User: The target is tRNA (guanine-N(1)-)-methyltransferase from Gammaproteobacteria.

Target sequence: MLINVISIFPKMFDIIKDYGITKRAIQKHLVKINVLNPRKFTKNKYKNIDDRPYGGGPGMIMTAEPLFLAINQAKSLSSNPVKVFYLSPQGKKLDQSKIMELSHQKHIILLCGRYEGIDERLLISKIIDEEISIGDYVLSGGELPAMVLIDSICRVTPGVLKNSKAIQEDSFYNGLLDYPHYTRPKCFNCIKIPNILLSGNHSEIKRWRLKQSLTKTWLKRPDLLNKLILTKEQESILHECQSKMDKPKI

Starting minibinder: GYFLKKKFESDEDMRKFARKLRDKADDYLFYVIMSNYGYLAALVYFRENGDEEPVYQLFLTKEGIKLYPLLQYDEEEYEEFKKLLEKLAKE

Computed backbone of the complex, before any changes:
Amino acid sequence: MLINVISIFPKMFDIIKDYGITKRAIQKHLVKINVLNPRKFTKNKYKNIDDRPYGGGPGMIMTAEPLFLAINQAKSLSSNPVKVFYLSPQGKKLDQSKIMELSHQKHIILLCGRYEGIDERLLISKIIDEEISIGDYVLSGGELPAMVLIDSICRVTPGVLKNSKAIQEDSFYNGLLDYPHYTRPKCFNCIKIPNILLSGNHSEIKRWRLKQSLTKTWLKRPDLLNKLILTKEQESILHECQSKMDKPKI
Amino acid sequence: GYFLKKKFESDEDMRKFARKLRDKADDYLFYVIMSNYGYLAALVYFRENGDEEPVYQLFLTKEGIKLYPLLQYDEEEYEEFKKLLEKLAKE
């Protein structure tokens, strides 16, 4: 998979190249990350890519032409179909299903904005295919959101994680909140771990964990349940939990 | 990956198809999510293996059905699964 990032701060992406599962994905040649600096496409002496907004206002915006040329250069680095994603709080919120869908693409382009944003004509022209948000807050630029997207794609890419660990952590793949985790010691601050986890009965532990995930999702994030089509087992366990508790249904 | 052309009119249309597929595919487990992006995503497992290693990723989109085999898939089962998708898409 080729990921082209358009950013005026290429060195920020050294973090994902040098550490963790993203480093492992790159070293295994499962993901290739290339960073294009749009300053290379400016004609001015100081390589400025920002200008004052028409109509006034605080701050500067990124001009259209250097970004347009950088996007087209990135597209030329592969003959594969490519989509361009702009990291923006105005986009739809990133979810696990979007990450899974993107992980099957051969080539994607991530546009990182700075200053007050980008010239609107980049959006109007449809050279940008989609806007992606990581949440309802404003950041100094799109680089951190782009790294969130890259990390999440690498995590779901086959061969990056050990197969047994990836399967055992599938709770986010099923759209549920995670089950509670315990480690040594068996007692901490007069709080003992659940006895089921000491039983050695792996099938009963698995069922208990699923019950925990369903109960927590129902209580804390009922909106997530509305997005799911539950399995027969999940429906049975959830109904059992709801019949024992005085809680609104989702 | 495999693509099957099918027009889905709404999220509910996608959900109905996913429920029908789940009911007809007894040998599989499906974990199904409606995306913020207006498509339905599913992880598909062999029922005999439980939910340890997914065999397919399935997407129901306005453009059609996208199916991706994962590392643990079986070629013969995959071909049968594609035939089931084709059959249900005609309904």

All structures and changes in binding here come from prediction, not measurement.

The first candidate is G50N. What does it do?

Advisor: The binder's G50 sits in a loop and only grazes the target's K206. With asparagine there, the modelled interaction is about the same, so the starting design remains the parent. N50 also just brushes K206, which suggests that this side chain has little to engage.

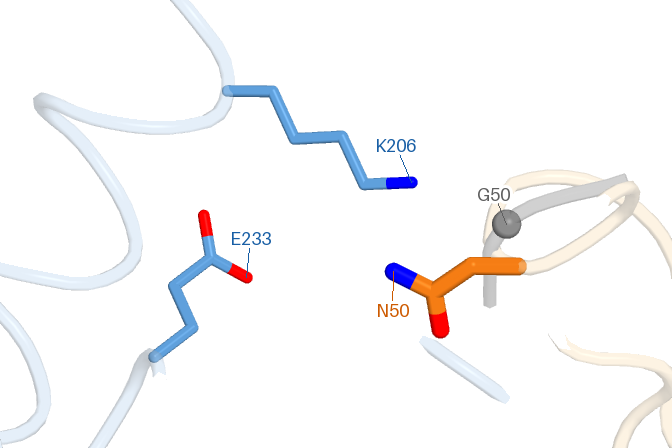
G50N beside target K206 and E233, with the old residue in gray, the new one in orange and the target's residues in blue. Dashes in these pictures mark polar contacts in a single prediction; the description keeps to bonds found in a majority of the models.

User: What about M34Q/N36K?

Advisor: M34, in the binder's second strand, pairs backbone to backbone with target K227 and rests against it. Loop residue N36 hydrogen-bonds to target K93, D95 and K227. The pair is expected to hurt and is dropped. No reliable bound arrangement emerges, so the new contacts are unknown. A lysine placed near target K93 and K227 may be repelled, but M34Q could also contribute.

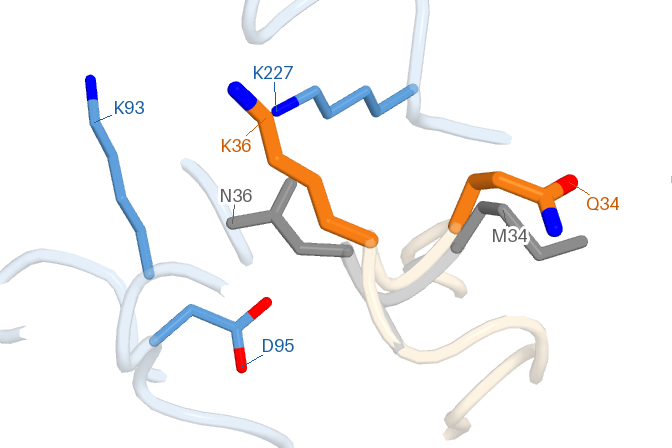
M34Q/N36K with target K93, D95 and K227.

User: How does R19E/R22N fare?

Advisor: Both arginines are on the binder's first helix, where R19 lies against target I229 and R22 hydrogen-bonds to the backbone of target L230. The modelled interaction gets much weaker, and the parent stays. The candidate cannot be placed on the target with confidence. Shorter side chains and the loss of positive charge may loosen the helix's hold, though the two edits cannot be judged separately.

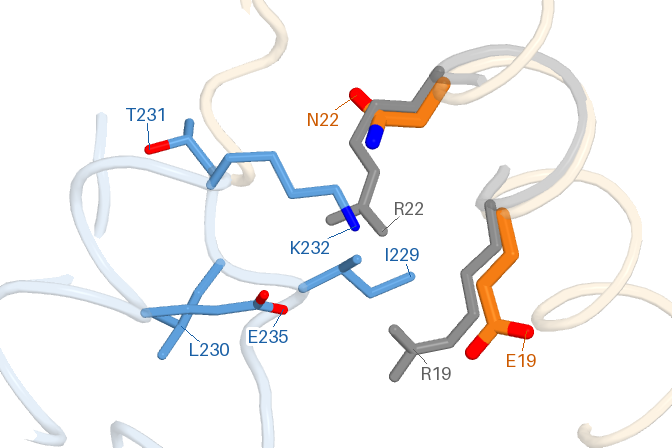
R19E/R22N laid onto the parent's pose, near target I229, L230, K232 and E235.

User: And V32F?

Advisor: V32, in the second strand, makes a backbone hydrogen bond with target I229 and sits against that residue. This edit is expected to help, and the candidate becomes the parent. F32 keeps both interactions and gains no new partner, while a few packing contacts elsewhere slip away. The larger ring plausibly covers the hydrophobic isoleucine more fully than valine does.

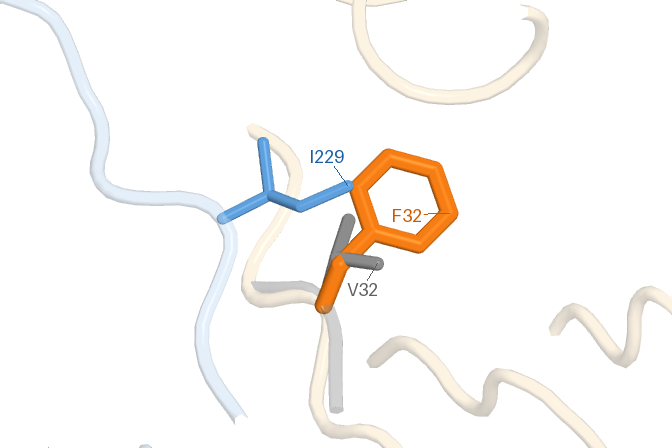
V32F next to target I229.

User: What happens with R15K?

Advisor: R15, on the first helix, hydrogen-bonds to the backbone of target N226 and leans on target I229. Predicted binding hardly moves, so the edit is not kept. K15 loses the hydrogen bond but still meets I229. A long, positively charged side chain seems to be enough here.

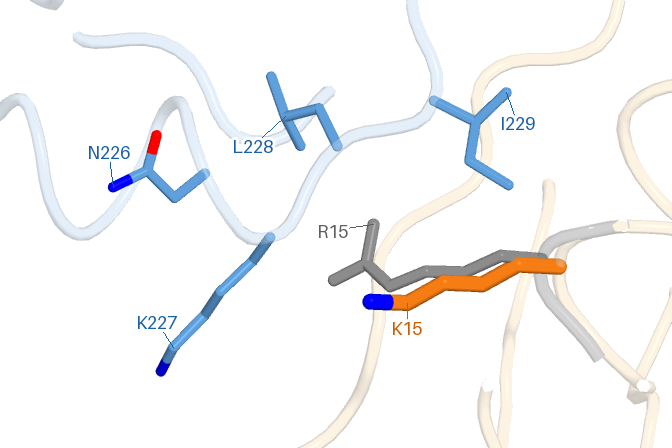
R15K with target N226, K227, L228 and I229.

User: What does Y31L/Q57H do?

Advisor: Y31, in the second strand, rests on target T231 and Q234. Q57, in the fourth, contacts target M100 and hydrogen-bonds to target H104. The modelled interaction stays roughly level, and the parent is unchanged. L31 only skims the target, whereas H57 keeps glutamine's partners and adds a hydrogen bond to target Y173. A loss at one site may offset a gain at the other, or neither may matter much.

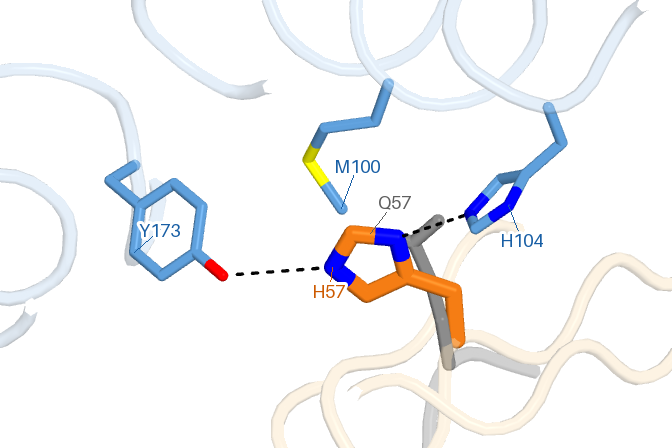
Q57H among target M100, H104 and Y173.

User: How about Y45Q/E52I?

Advisor: Y45, in the third strand, lightly touches target Q168. Loop residue E52 forms a salt bridge with target K165, and its backbone hydrogen-bonds to Q168. The pair is expected to make little difference and is set aside. Q45 has no consistent partner, and I52 merely grazes Q168. The lost salt bridge may be worth little, as is common for charge pairs exposed to water.

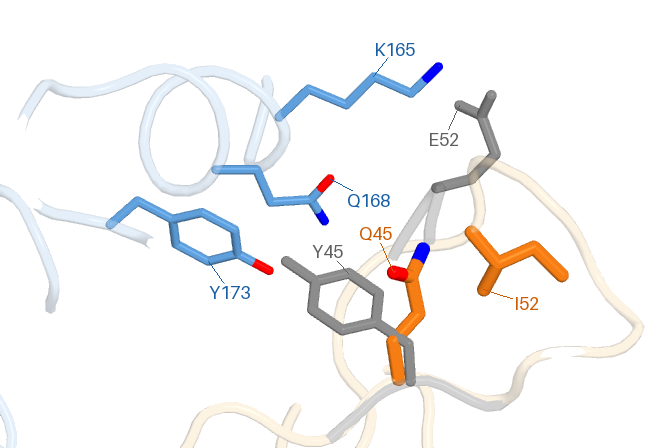
Y45Q/E52I near target K165, Q168 and Y173.

User: What is predicted for R15D/S35H?

Advisor: The binder's R15 contacts target N226 and I229, while S35, in the second strand, hydrogen-bonds to target D95. These edits are expected to hurt badly, so the parent stands. There is no trustworthy pose from which to read contacts. Aspartate lacks the reach and positive charge shared by arginine and the tolerated lysine, and histidine may be too bulky for serine's place. Either could be responsible.

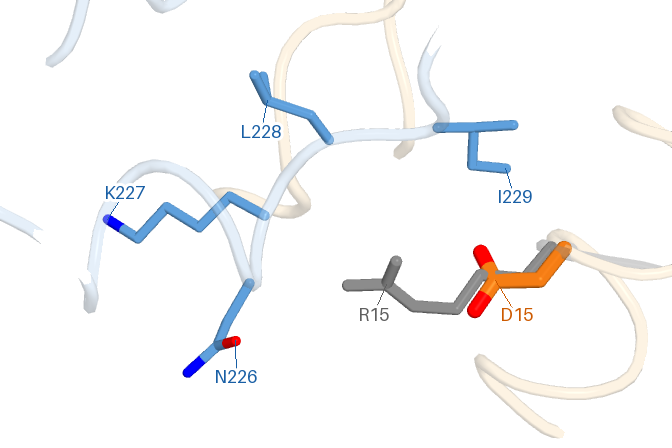
R15D laid onto the parent's pose, beside target N226, K227, L228 and I229.

User: And Y39F/L43N?

Advisor: Both lie in the third strand. Y39 hydrogen-bonds to the backbone of target S97 and K98 and presses against S97 and E101, while L43 rests on target Y173. The modelled interaction gets stronger, making this the new parent. F39 gives up the hydrogen bonds but lies against all three target residues. N43 hydrogen-bonds to the backbone and side chain of Y173 and to target N174, which also gains a bond from the binder's Y45. This polar network is a likely source of the gain, although neither edit is tested alone.

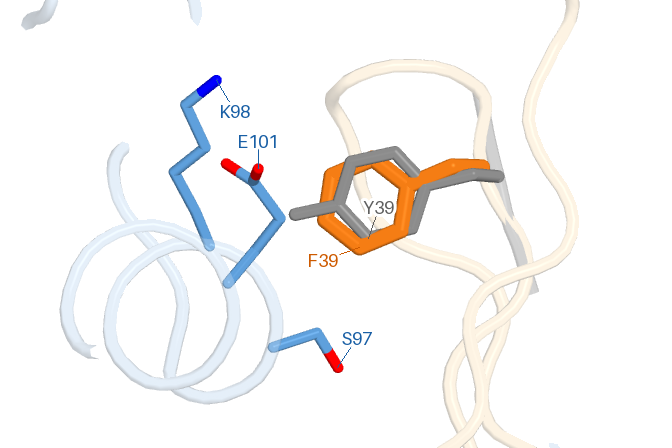
Y39F against target S97, K98 and E101.

User: What comes of F32W/F39K?

Advisor: The binder's F32 pairs with and covers target I229, and its F39 lies across target S97, K98 and E101. The modelled interaction gets weaker, so both phenylalanines stay. W32 keeps the same contacts. K39 forms a salt bridge with E101 but sits close to the like charge of K98, and the binder's S35 loses its bond to target D95. Repulsion and lost ring packing may outweigh the new bridge, though tryptophan's bulk could also play a part.

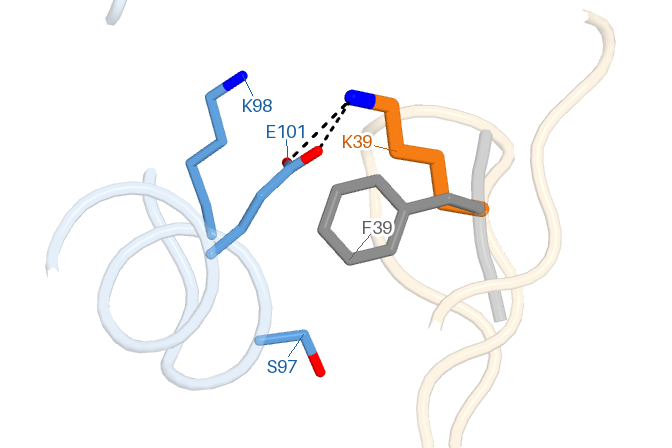
F39K with target S97, K98 and E101.

User: How does E52D/Y68R compare?

Advisor: In this parent, the backbone of loop residue E52 hydrogen-bonds to target Q168, and Y68, in the fifth strand, lies against target H104. The pair is expected to hurt and is not carried forward. Yet D52 keeps its backbone bond and adds a salt bridge with target K165, while R68 both touches and hydrogen-bonds to H104. Although the binder's Y37 loses contact with target L94, the contacts do not readily explain the decline.

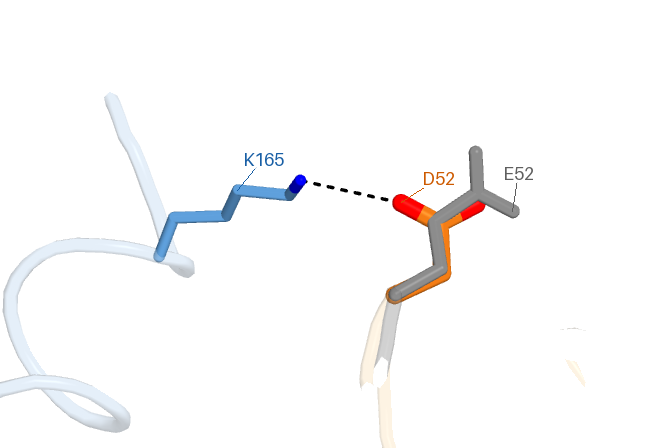
E52D beside target K165.

User: What about N36D?

Advisor: Loop residue N36 hydrogen-bonds to target K227, to the backbone of target K93 and, through its own backbone, to target D95. Predicted binding is essentially unchanged, and the parent keeps asparagine. D36 retains the D95 bond, loses the one to K93 and forms a salt bridge with K227, which looks like an even trade.

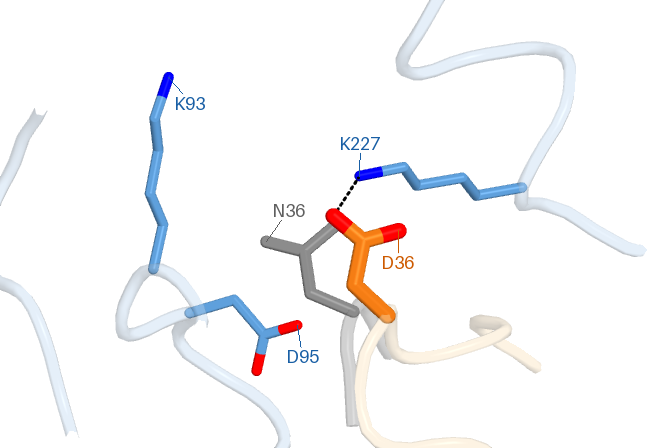
N36D among target K93, D95 and K227.

User: What does F30Y/Y37W change?

Advisor: F30, in the second strand, just brushes target I229 and T231. Loop residue Y37 hydrogen-bonds to the backbone of target K92 and nestles among target K92, K93, L94, K98 and I132. The modelled interaction holds about steady, so neither edit is adopted. Y30 remains peripheral. W37 bonds to the backbone of K93 instead and contacts target K92, K98, E130 and I132, suggesting that either large aromatic suits this patch.

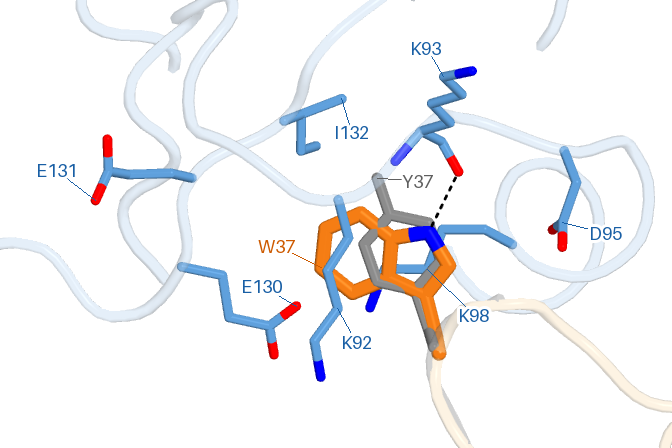
Y37W with target K92, K93, K98, E130 and I132.

User: And Y68F?

Advisor: Y68 rests on target H104 from the fifth strand. Removing its hydroxyl is expected to be about neutral, and the parent stays as it is. F68 still lies against H104, so the ring probably supplies what this contact needs.

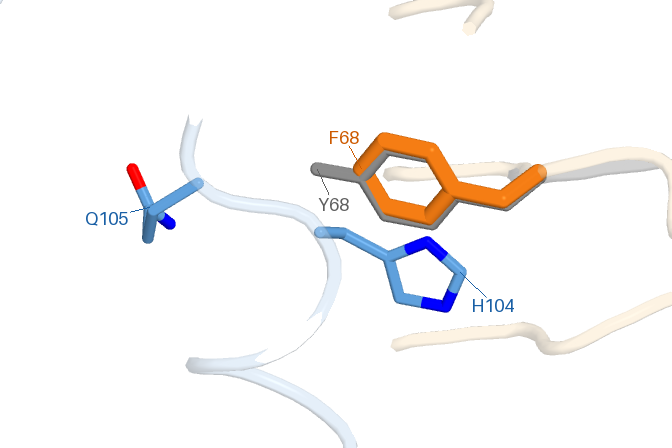
Y68F near target H104 and Q105.

User: How does I33Q/Q57R fare?

Advisor: I33, in the second strand, sits against target N174, G175 and L228. Q57, in the fourth, touches target M100 and hydrogen-bonds to target H104. The pair is expected to help, and this candidate becomes the parent. Q33 preserves the packing and adds hydrogen bonds to the backbone of target F172 and Y173. R57 lies along target M100, H104 and V156, bonding to target S103, H104, Y173 and the backbone of V156. The binder's R22 and D23 also gain salt bridges with target E235 and K232, respectively. Both new side chains seem long enough to reach polar partners without sacrificing packing, but their shares of the gain are unknown.

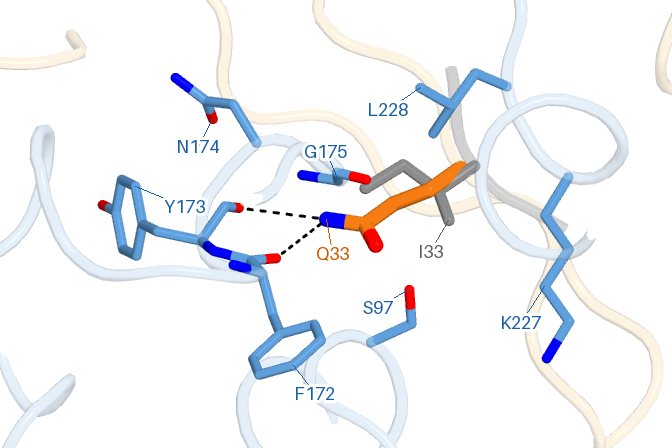
I33Q with target F172, Y173, N174, G175 and L228.

User: Which candidate ranks highest overall, and what does this target want from a binder?

Advisor: The highest ranked carries V32F/I33Q/Y39F/L43N/Q57R, and its modelled interaction is far stronger than that of the start, with a confidently predicted interface.

Its sequence: GYFLKKKFESDEDMRKFARKLRDKADDYLFYFQMSNYGFLAANVYFRENGDEEPVYRLFLTKEGIKLYPLLQYDEEEYEEFKKLLEKLAKE

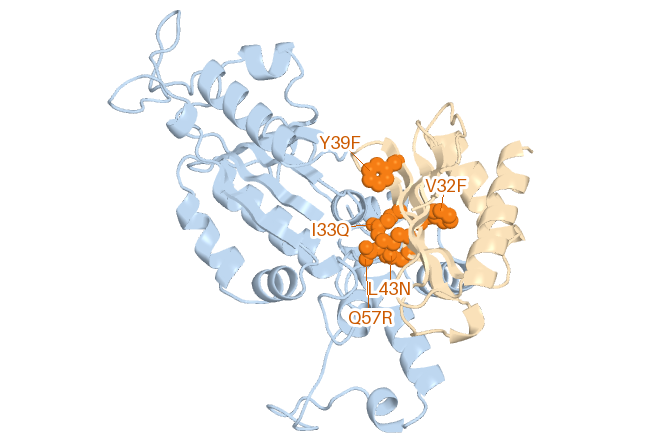
The whole complex, with the target in pale blue, the binder in pale orange and the side chains of V32F/I33Q/Y39F/L43N/Q57R as orange spheres.

The predictions favor a binder strand whose positions 32 and 34 pair with the backbone of target I229 and K227, with phenylalanine at 32 covering I229. Beside it, they favor long, positive side chains at binder positions 15, 19 and 22. Around target F172 to N174 and H104, they favor polar residues that both pack and hydrogen-bond, namely the binder's Q33, N43 and R57, though each arrives as part of a pair. Aromatic rings appear to suit binder positions 37, 39 and 68, as do serine at 35 and asparagine or aspartate at 36.

The edits to avoid are also inferred from pairs: acidic replacements at binder positions 15 and 19, a shortened side chain at 22, bulk at 35, and lysine at 36 or 39, close to the target's own lysines. E52D/Y68R is disfavored too, a reminder that an added salt bridge or hydrogen bond does not guarantee stronger predicted binding.